Mutating an antibody Fv against the bacterial chromosome partitioning protein ParB

The starting design was an antibody Fv whose heavy chain (HC) and light chain (LC) lay across helices and adjoining loops of ParB. All structures and binding outcomes here were computed from models of the complex, not measured.

ParB target: MLALRPTQFAIGMREVDRKTAKFRALGRKKLKAYLRRHPLPVVVGPGGVEHVVDGHHHLRACWEAGHRRVFIDVKADYSRLSSADFWVAMRKSSWTHLYDEFGGGPHRPQRLPEDIRGAADDAYRSLAWAVRRAGGFKKSAMLYAEFKWADFFRENLLIGHGVEAFDRAVKEGLRLCRSRESRRLPGAER

Starting design: VH: QVQLEQSGAEVKKPGSSVKVSCKASGPSISRKIISWVRQAPGQGLEWMGRIATLFGTANYAQKFQGRVTFTADKSTATSYMELRSLKSEDTAVYYCARRNRSEGHHGLGVWGLGTTVTVSS VL: DIVMTQSPLSLPVIPGEPASISCRSSQSLVNFNGNNFLDWYLQKPGQSPQLLIYLASNRASGVPDRFSGSGSGTDFTLTISRVEAEDVGVYYCLQYLEHPPRTFGGGTKLEIK

A model of the two together, with the target as the first chain:
Amino acid sequence: MLALRPTQFAIGMREVDRKTAKFRALGRKKLKAYLRRHPLPVVVGPGGVEHVVDGHHHLRACWEAGHRRVFIDVKADYSRLSSADFWVAMRKSSWTHLYDEFGGGPHRPQRLPEDIRGAADDAYRSLAWAVRRAGGFKKSAMLYAEFKWADFFRENLLIGHGVEAFDRAVKEGLRLCRSRESRRLPGAER
Amino acid sequence: QVQLEQSGAEVKKPGSSVKVSCKASGPSISRKIISWVRQAPGQGLEWMGRIATLFGTANYAQKFQGRVTFTADKSTATSYMELRSLKSEDTAVYYCARRNRSEGHHGLGVWGLGTTVTVSS
Amino acid sequence: DIVMTQSPLSLPVIPGEPASISCRSSQSLVNFNGNNFLDWYLQKPGQSPQLLIYLASNRASGVPDRFSGSGSGTDFTLTISRVEAEDVGVYYCLQYLEHPPRTFGGGTKLEIK
Repeated sequence: MLALRPTQFAIGMREVDRKTAKFRALGRKKLKAYLRRHPLPVVVGPGGVEHVVDGHHHLRACWEAGHRRVFIDVKADYSRLSSADFWVAMRKSSWTHLYDEFGGGPHRPQRLPEDIRGAADDAYRSLAWAVRRAGGFKKSAMLYAEFKWADFFRENLLIGHGVEAFDRAVKEGLRLCRSRESRRLPGAER
Repeated sequence: QVQLEQSGAEVKKPGSSVKVSCKASGPSISRKIISWVRQAPGQGLEWMGRIATLFGTANYAQKFQGRVTFTADKSTATSYMELRSLKSEDTAVYYCARRNRSEGHHGLGVWGLGTTVTVSS
Repeated sequence: DIVMTQSPLSLPVIPGEPASISCRSSQSLVNFNGNNFLDWYLQKPGQSPQLLIYLASNRASGVPDRFSGSGSGTDFTLTISRVEAEDVGVYYCLQYLEHPPRTFGGGTKLEIK
């Protein structure tokens, strides 16, 4: 069981699956070196509880690959704050994303999963990742940039069922990336 | 509190067509996927299809394929349902509906008041 | 198409008593996340339909807590713990796992005795 607490409800499990395959292919020594070069940013909260504020897909993929340890980079120590003041500070710093796997919210932070295994799959978050990889928009340093794209796709297309439905959604997502309505989204190229 | 405003009641002859409008009003930006549902007198609800309005991508229930066309005008925030080759059994109330974006699901939380279409000779 | 079957067709109820409405689908409505893609709608006399329950068990905004949804897979139940006069109307289930088409159940008319 990982002791790191998530600060978001949802992840893109297709991105996790690709990272999991990558981590399994590296072997133990190379994976440990990779993880050391990519520490997870963490904020220490009330009771000394460590919260992951970025890299939730990375953390989940480590778990799925059977690796139980990660390297962390402590960004802030709020251990002396009350729970209420802690979450005010976290929202102020944009170190939480309180929207569920259907894009609904914001939810109370007390409903966040206790560990990364509880983060649910948002198919539109997977779509945003896949569309970016296909060249639809550039990777952005803005926090939660791909969730902004996920919300845009959620409002403009439906991901269907069946083996080909996701690939059709990627094609539609690429068309949406060329729209005027996407120009203000992070990493937009038009 | 986004409202969906539908066009008024229509009386049509068999063999003609009807075009019902659905305009989003208020401060909403979530009107980009519109579903169409009808209800014949004394009958249940029947899903007709939906349109994603940005590029006009529509999907229709098989029963209506070939007879119905959904269109949209983004500049006026208005979606349209056109049903052709009208028959007496097309007499119904026609609703537009969409999801309530604040609830984080694809359930139809926002409905128009309905447009009564009567097909009679 | 996924066929949705509701029972009963008509449900007369004494105010203050519970009511249950059943909906069955011809195939499972569960996706890989374990969510059941089934909604419940109420159409009161002379009104547009309104969403009551989404994803089988979640109340829509403003829906009283006497309404609850349960079930999974192919069998679903809407329960009203204590029926009030304002609850009269026709209740519909809707599947939205497949598209197109999304399909409604045939409806259950709730009436006061």

Numbering runs sequentially along each chain, without an antibody scheme. Binder residues carry HC or LC, and all others belong to ParB.

HC Ile33, HC Arg50 and HC His106 gathered around ParB Leu158, and HC Arg99 formed a salt bridge with Glu155. HC Leu54 and HC Phe55 rested on the helix carrying Leu176, while the LC loops reached Phe102, Asp121, Gly160 and His161.

The first candidate combined HC G104W and LC N35G. HC Gly104 had grazed the ParB loop around Phe102, and LC Asn35 had rested against Phe102 itself. The pair was expected to reduce affinity, so the starting design remained the running best. No reliable pose emerged, leaving crowding by tryptophan and loss of the asparagine contact as guesses.

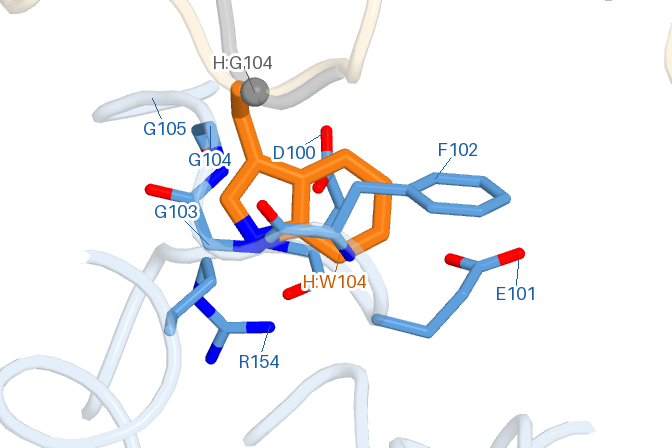
HC G104W laid onto the earlier pose near ParB Phe102 and Arg154, with the old side chain gray, the new one orange and target residues blue. Only one of the repeated predictions is pictured each time, with dashes for its possible hydrogen bonds; a bond that most other predictions lack is treated as absent in the text.

The second candidate carried HC K32S and HC F55L. The lysine had lain against Glu155 and Asn156, the phenylalanine against Arg175 and Leu176. These mutations were expected to enhance affinity greatly, and both entered the running best. Serine only brushed Glu155, leucine kept both helix contacts, and neighboring HC Leu54 gained Phe152 and Asn156. Smaller side chains may have let the loops settle closer, though neither mutation was tested alone.

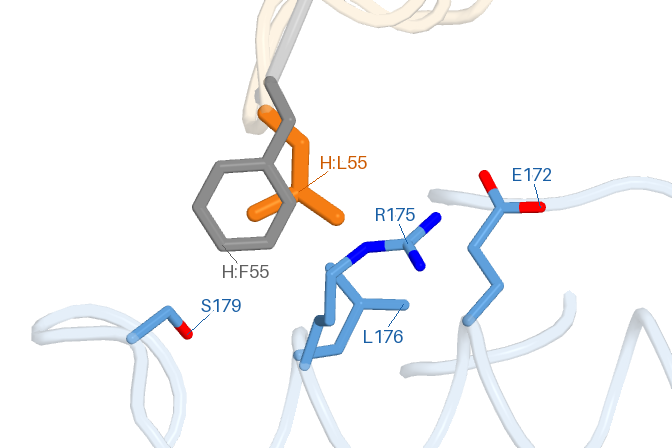
HC F55L beside ParB Arg175 and Leu176.

Next came HC H106Y and LC N31D. The histidine had contacted Tyr124, Arg154 and Leu158, hydrogen bonding to the Arg154 backbone, and the asparagine had touched His161. Enhanced affinity was expected, and this became the running best. In a shifted pose, tyrosine met Phe102 and Arg154 and hydrogen bonded to the latter, while aspartate had no stable partner. A ring tipped with a hydroxyl plausibly suited this mixed aromatic and charged patch.

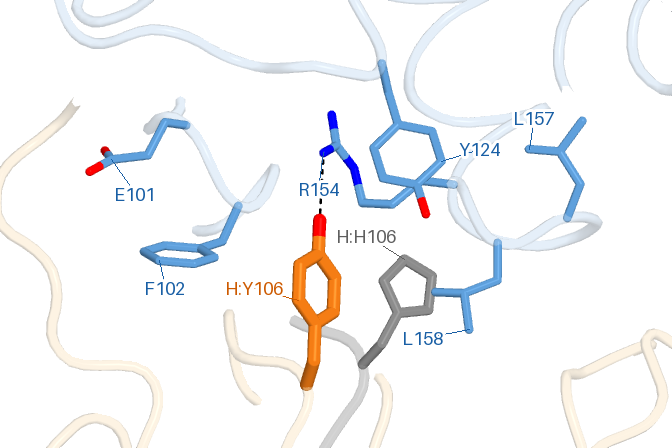
HC H106Y among ParB Phe102, Tyr124 and Arg154.

HC R99K and HC Y106M replaced the arginine paired with Glu155 and the tyrosine against Phe102 and Arg154. This candidate was expected to reduce affinity and was set aside. Lysine preserved the salt bridge, but methionine merely skimmed Leu158, making the lost tyrosine contacts the likelier cause.

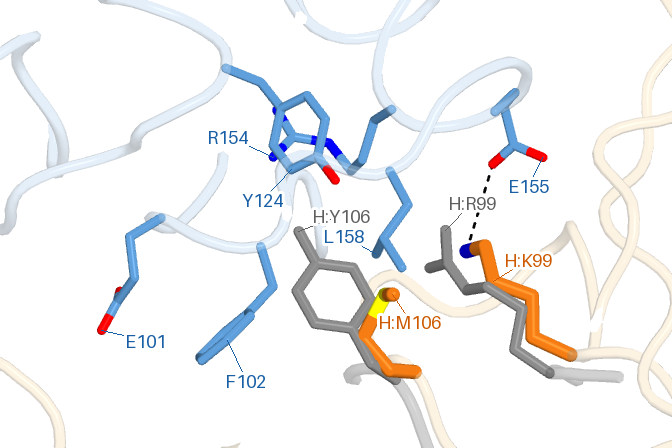
HC Y106M and HC R99K near ParB Phe102, Arg154 and Glu155.

The fifth candidate joined HC S32D to HC I33Y. The serine had lightly touched Glu155, and the isoleucine had leaned on Leu158. A large reduction in affinity was expected, and the running best stood. Aspartate found no lasting contact, while tyrosine met Glu155 and hydrogen bonded to the Leu157 backbone. The pose moved, and HC Leu54 lost Asn156 and Leu176. The ring's bulk, or a negative charge near Glu155, may have displaced the loops.

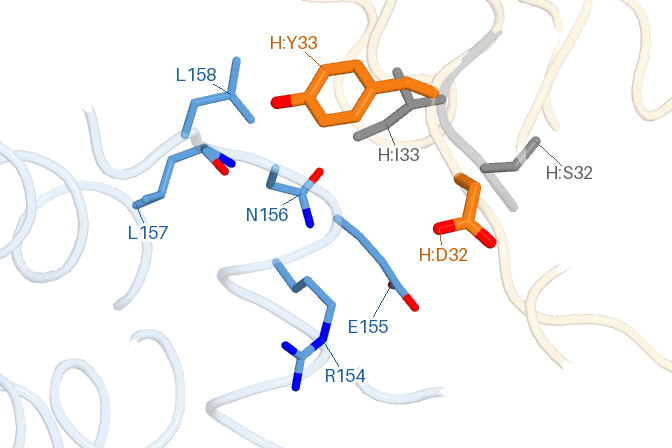
HC I33Y and HC S32D near ParB Glu155 and Leu157, with the old binder laid onto the new pose.

HC G104T and LC H99R followed. The glycine had brushed ParB Phe102 and ParB Gly104, and the histidine had rested on Leu158. Together they were expected to reduce affinity sharply, and neither was kept. Threonine sat against ParB Gly104, while arginine left Leu158 and only grazed Ile159 and Gly160. A charged side chain probably suited that hydrophobic spot poorly, although the HC loop may also have needed glycine's flexibility.

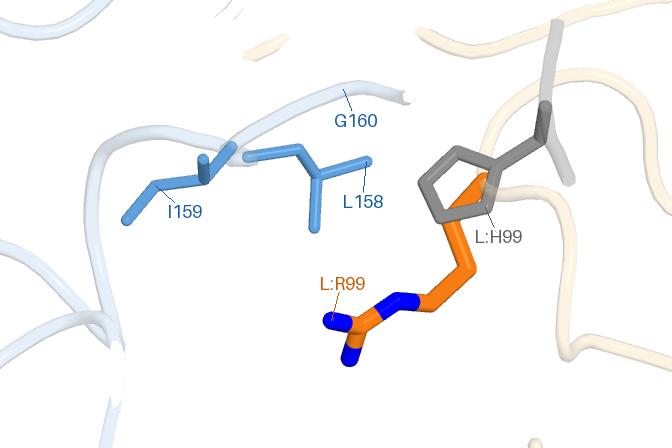
LC H99R beside ParB Leu158, Ile159 and Gly160.

The seventh candidate carried LC F32S and LC R102Y. The phenylalanine had contacted Met13 and Asp121, whereas the arginine had no consistent target partner. The pair was expected to enhance affinity and was carried forward. Serine scarcely reached Asp121 and the new tyrosine made no stable contact, but HC Tyr106 gained Tyr124 and HC Arg99 hydrogen bonded to the Phe102 backbone. The benefit may therefore have been indirect.

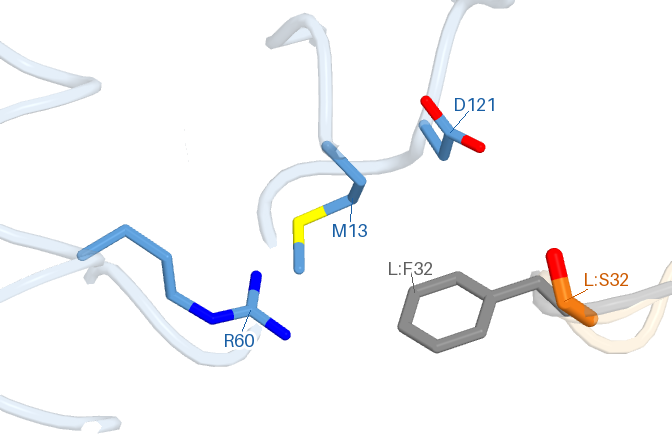
LC F32S near ParB Met13 and Asp121.

HC E103Y and LC L97Y changed a glutamate with no regular target contact and a leucine at the edge of His161. Reduced affinity was expected, so the running best was retained. Neither tyrosine engaged ParB steadily. Elsewhere HC Thr57 lost its hydrogen bond to Glu172 while other contacts formed, leaving no clear explanation.

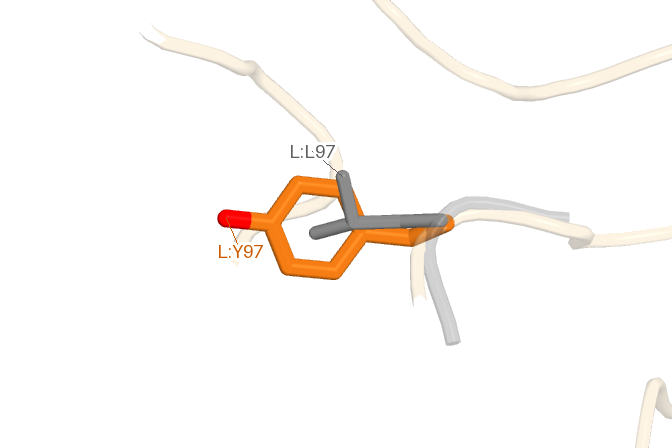
LC L97Y, with no ParB residue close enough to be drawn.

In the ninth candidate, LC E98N and LC H99F replaced a glutamate grazing His161 and the histidine on Leu158. Affinity was expected to stay about the same, and the mutations were not adopted. Asparagine hydrogen bonded to His161, and phenylalanine kept the Leu158 contact. Those interactions may have been offset as HC Thr57 lost its bond to Glu172 and HC Tyr106 left Tyr124.

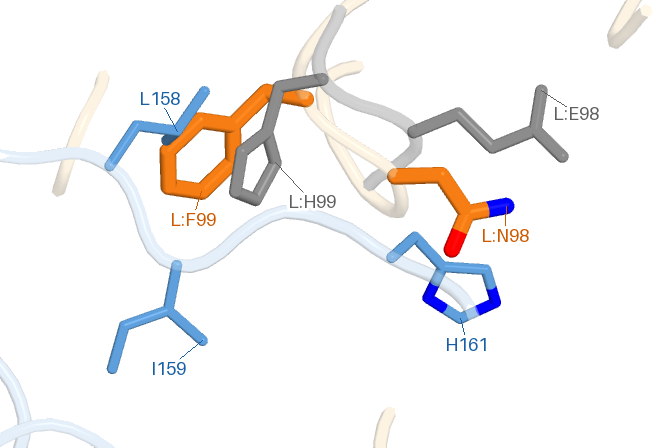
LC H99F and LC E98N near ParB Leu158 and His161.

LC H99V and LC P100D then altered the same histidine on Leu158 and a proline with no steady hold on ParB. This candidate was expected to enhance affinity and became the running best. Valine contacted both Leu158 and Gly160, LC Leu97 settled against His161, and aspartate had no persistent partner. A compact hydrophobic residue seemed to fit here, though removing proline could also have relaxed the loop.

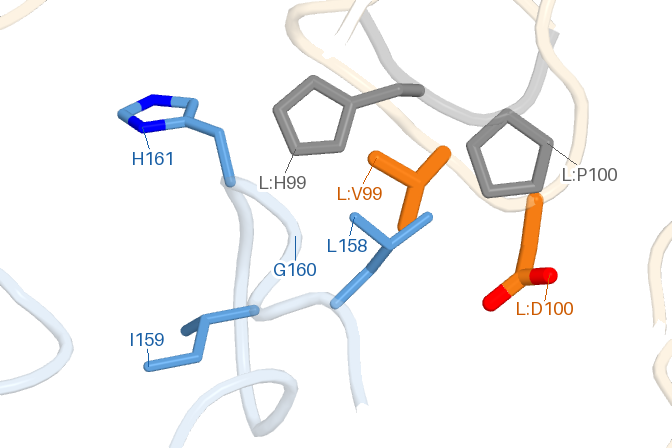
LC H99V and LC P100D beside ParB Leu158, Gly160 and His161.

The eleventh candidate paired HC I33N with LC N35H. The isoleucine had spanned Asn156, Leu157 and Leu158, while LC Asn35 had hydrogen bonded to Glu101 and touched Phe102. The mutations were expected to reduce affinity and were dropped. Histidine retained both partners, but HC Asn33 kept only Leu158. Thinner hydrophobic coverage of that segment was the likely cost.

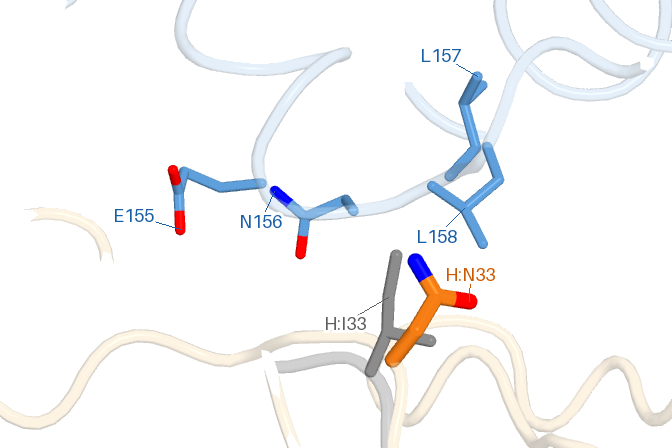
HC I33N against ParB Asn156, Leu157 and Leu158.

HC L55E and LC Y102P came next. The leucine had lain on Arg175 and Leu176, and the tyrosine had by now reached Leu158. With affinity expected to fall, the running best stayed. Glutamate kept Leu176 but lost Arg175 despite their opposite charges, and proline made no stable contact. Both changes probably weakened nonpolar packing, and proline may also have strained its loop.

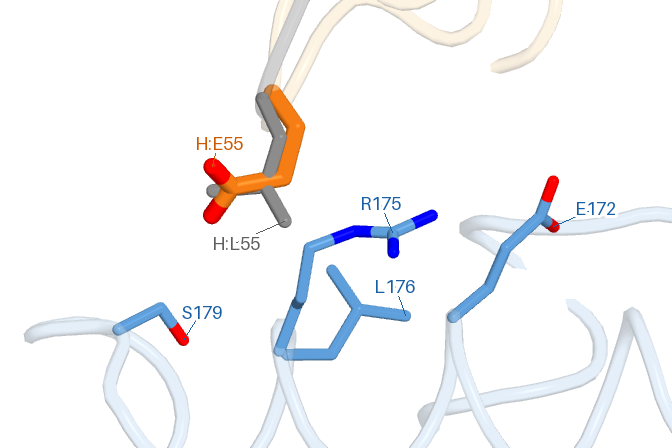
HC L55E near ParB Glu172, Arg175 and Leu176.

Another candidate combined HC Y106V and LC N33H. The tyrosine had contacted Phe102, Tyr124 and Arg154, and the asparagine had touched Ala120 and hydrogen bonded to the Asp121 backbone. The pair was expected to reduce affinity substantially and was discarded. Valine reached only Phe102, while histidine bonded to Asp121 but lost Ala120. As with methionine, losing the ring and its hydrogen bond to Arg154 seemed the main penalty.

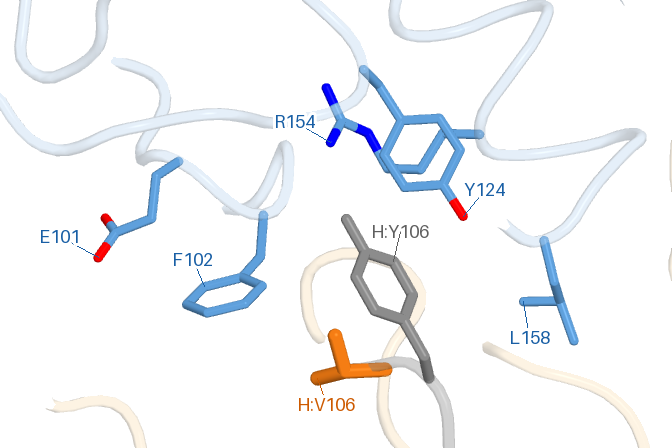
HC Y106V among ParB Phe102, Tyr124 and Arg154.

HC A52H and HC R101K replaced an alanine just touching Asn156 and an arginine salt-bridged to Glu155. Essentially unchanged affinity was expected, and neither was taken forward. Histidine only skimmed Asn156 through Leu158, and lysine kept the salt bridge, suggesting that either positive side chain could serve there.

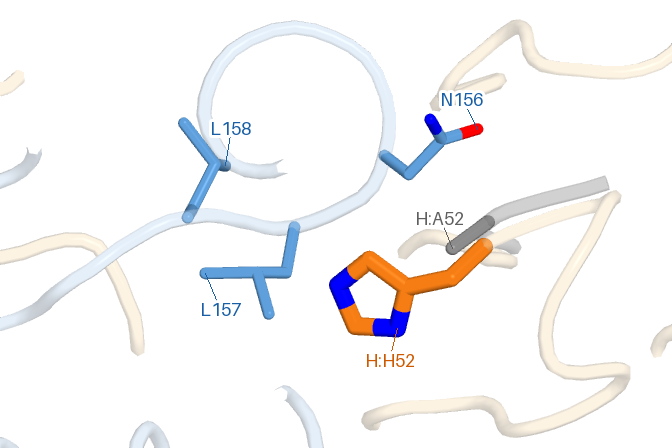
HC A52H beside ParB Asn156, Leu157 and Leu158.

The overall best was the tenth candidate, carrying HC K32S, F55L and H106Y with LC N31D, F32S, H99V, P100D and R102Y. Its interface was modeled with confidence, and the mutations together were expected to enhance affinity greatly over the start.

Final design: VH: QVQLEQSGAEVKKPGSSVKVSCKASGPSISRSIISWVRQAPGQGLEWMGRIATLLGTANYAQKFQGRVTFTADKSTATSYMELRSLKSEDTAVYYCARRNRSEGHYGLGVWGLGTTVTVSS VL: DIVMTQSPLSLPVIPGEPASISCRSSQSLVDSNGNNFLDWYLQKPGQSPQLLIYLASNRASGVPDRFSGSGSGTDFTLTISRVEAEDVGVYYCLQYLEVDPYTFGGGTKLEIK

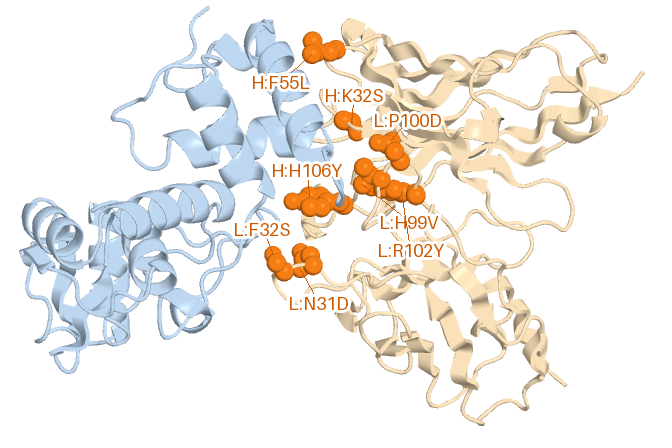
The whole final complex, with ParB pale blue, the binder pale orange and side chains that differ from the start as orange spheres.

Because mutations came in pairs, preferences at single positions remained inferences. The predictions favored hydrophobic cover around ParB Leu158, supplied by HC Ile33, LC Val99 and LC Tyr102, with HC Leu54 and HC Leu55 on the neighboring helices. They favored HC Tyr106, whose ring and hydroxyl could span Phe102, Tyr124 and Arg154, and a small neutral residue at HC 32. Positive side chains at HC 99 and HC 101 paired with Glu155, while LC Asn33 and LC Asn35 hydrogen bonded to Asp121 and Glu101.

The predictions disfavored candidates with aliphatic replacements at HC 106, tyrosine or asparagine at HC 33, acidic residues at HC 32 or HC 55, arginine at LC 99, proline at LC 102, or larger residues in place of HC Gly104. Overall, they favored keeping the close packing intact over adding bulk or an isolated hydrogen bond.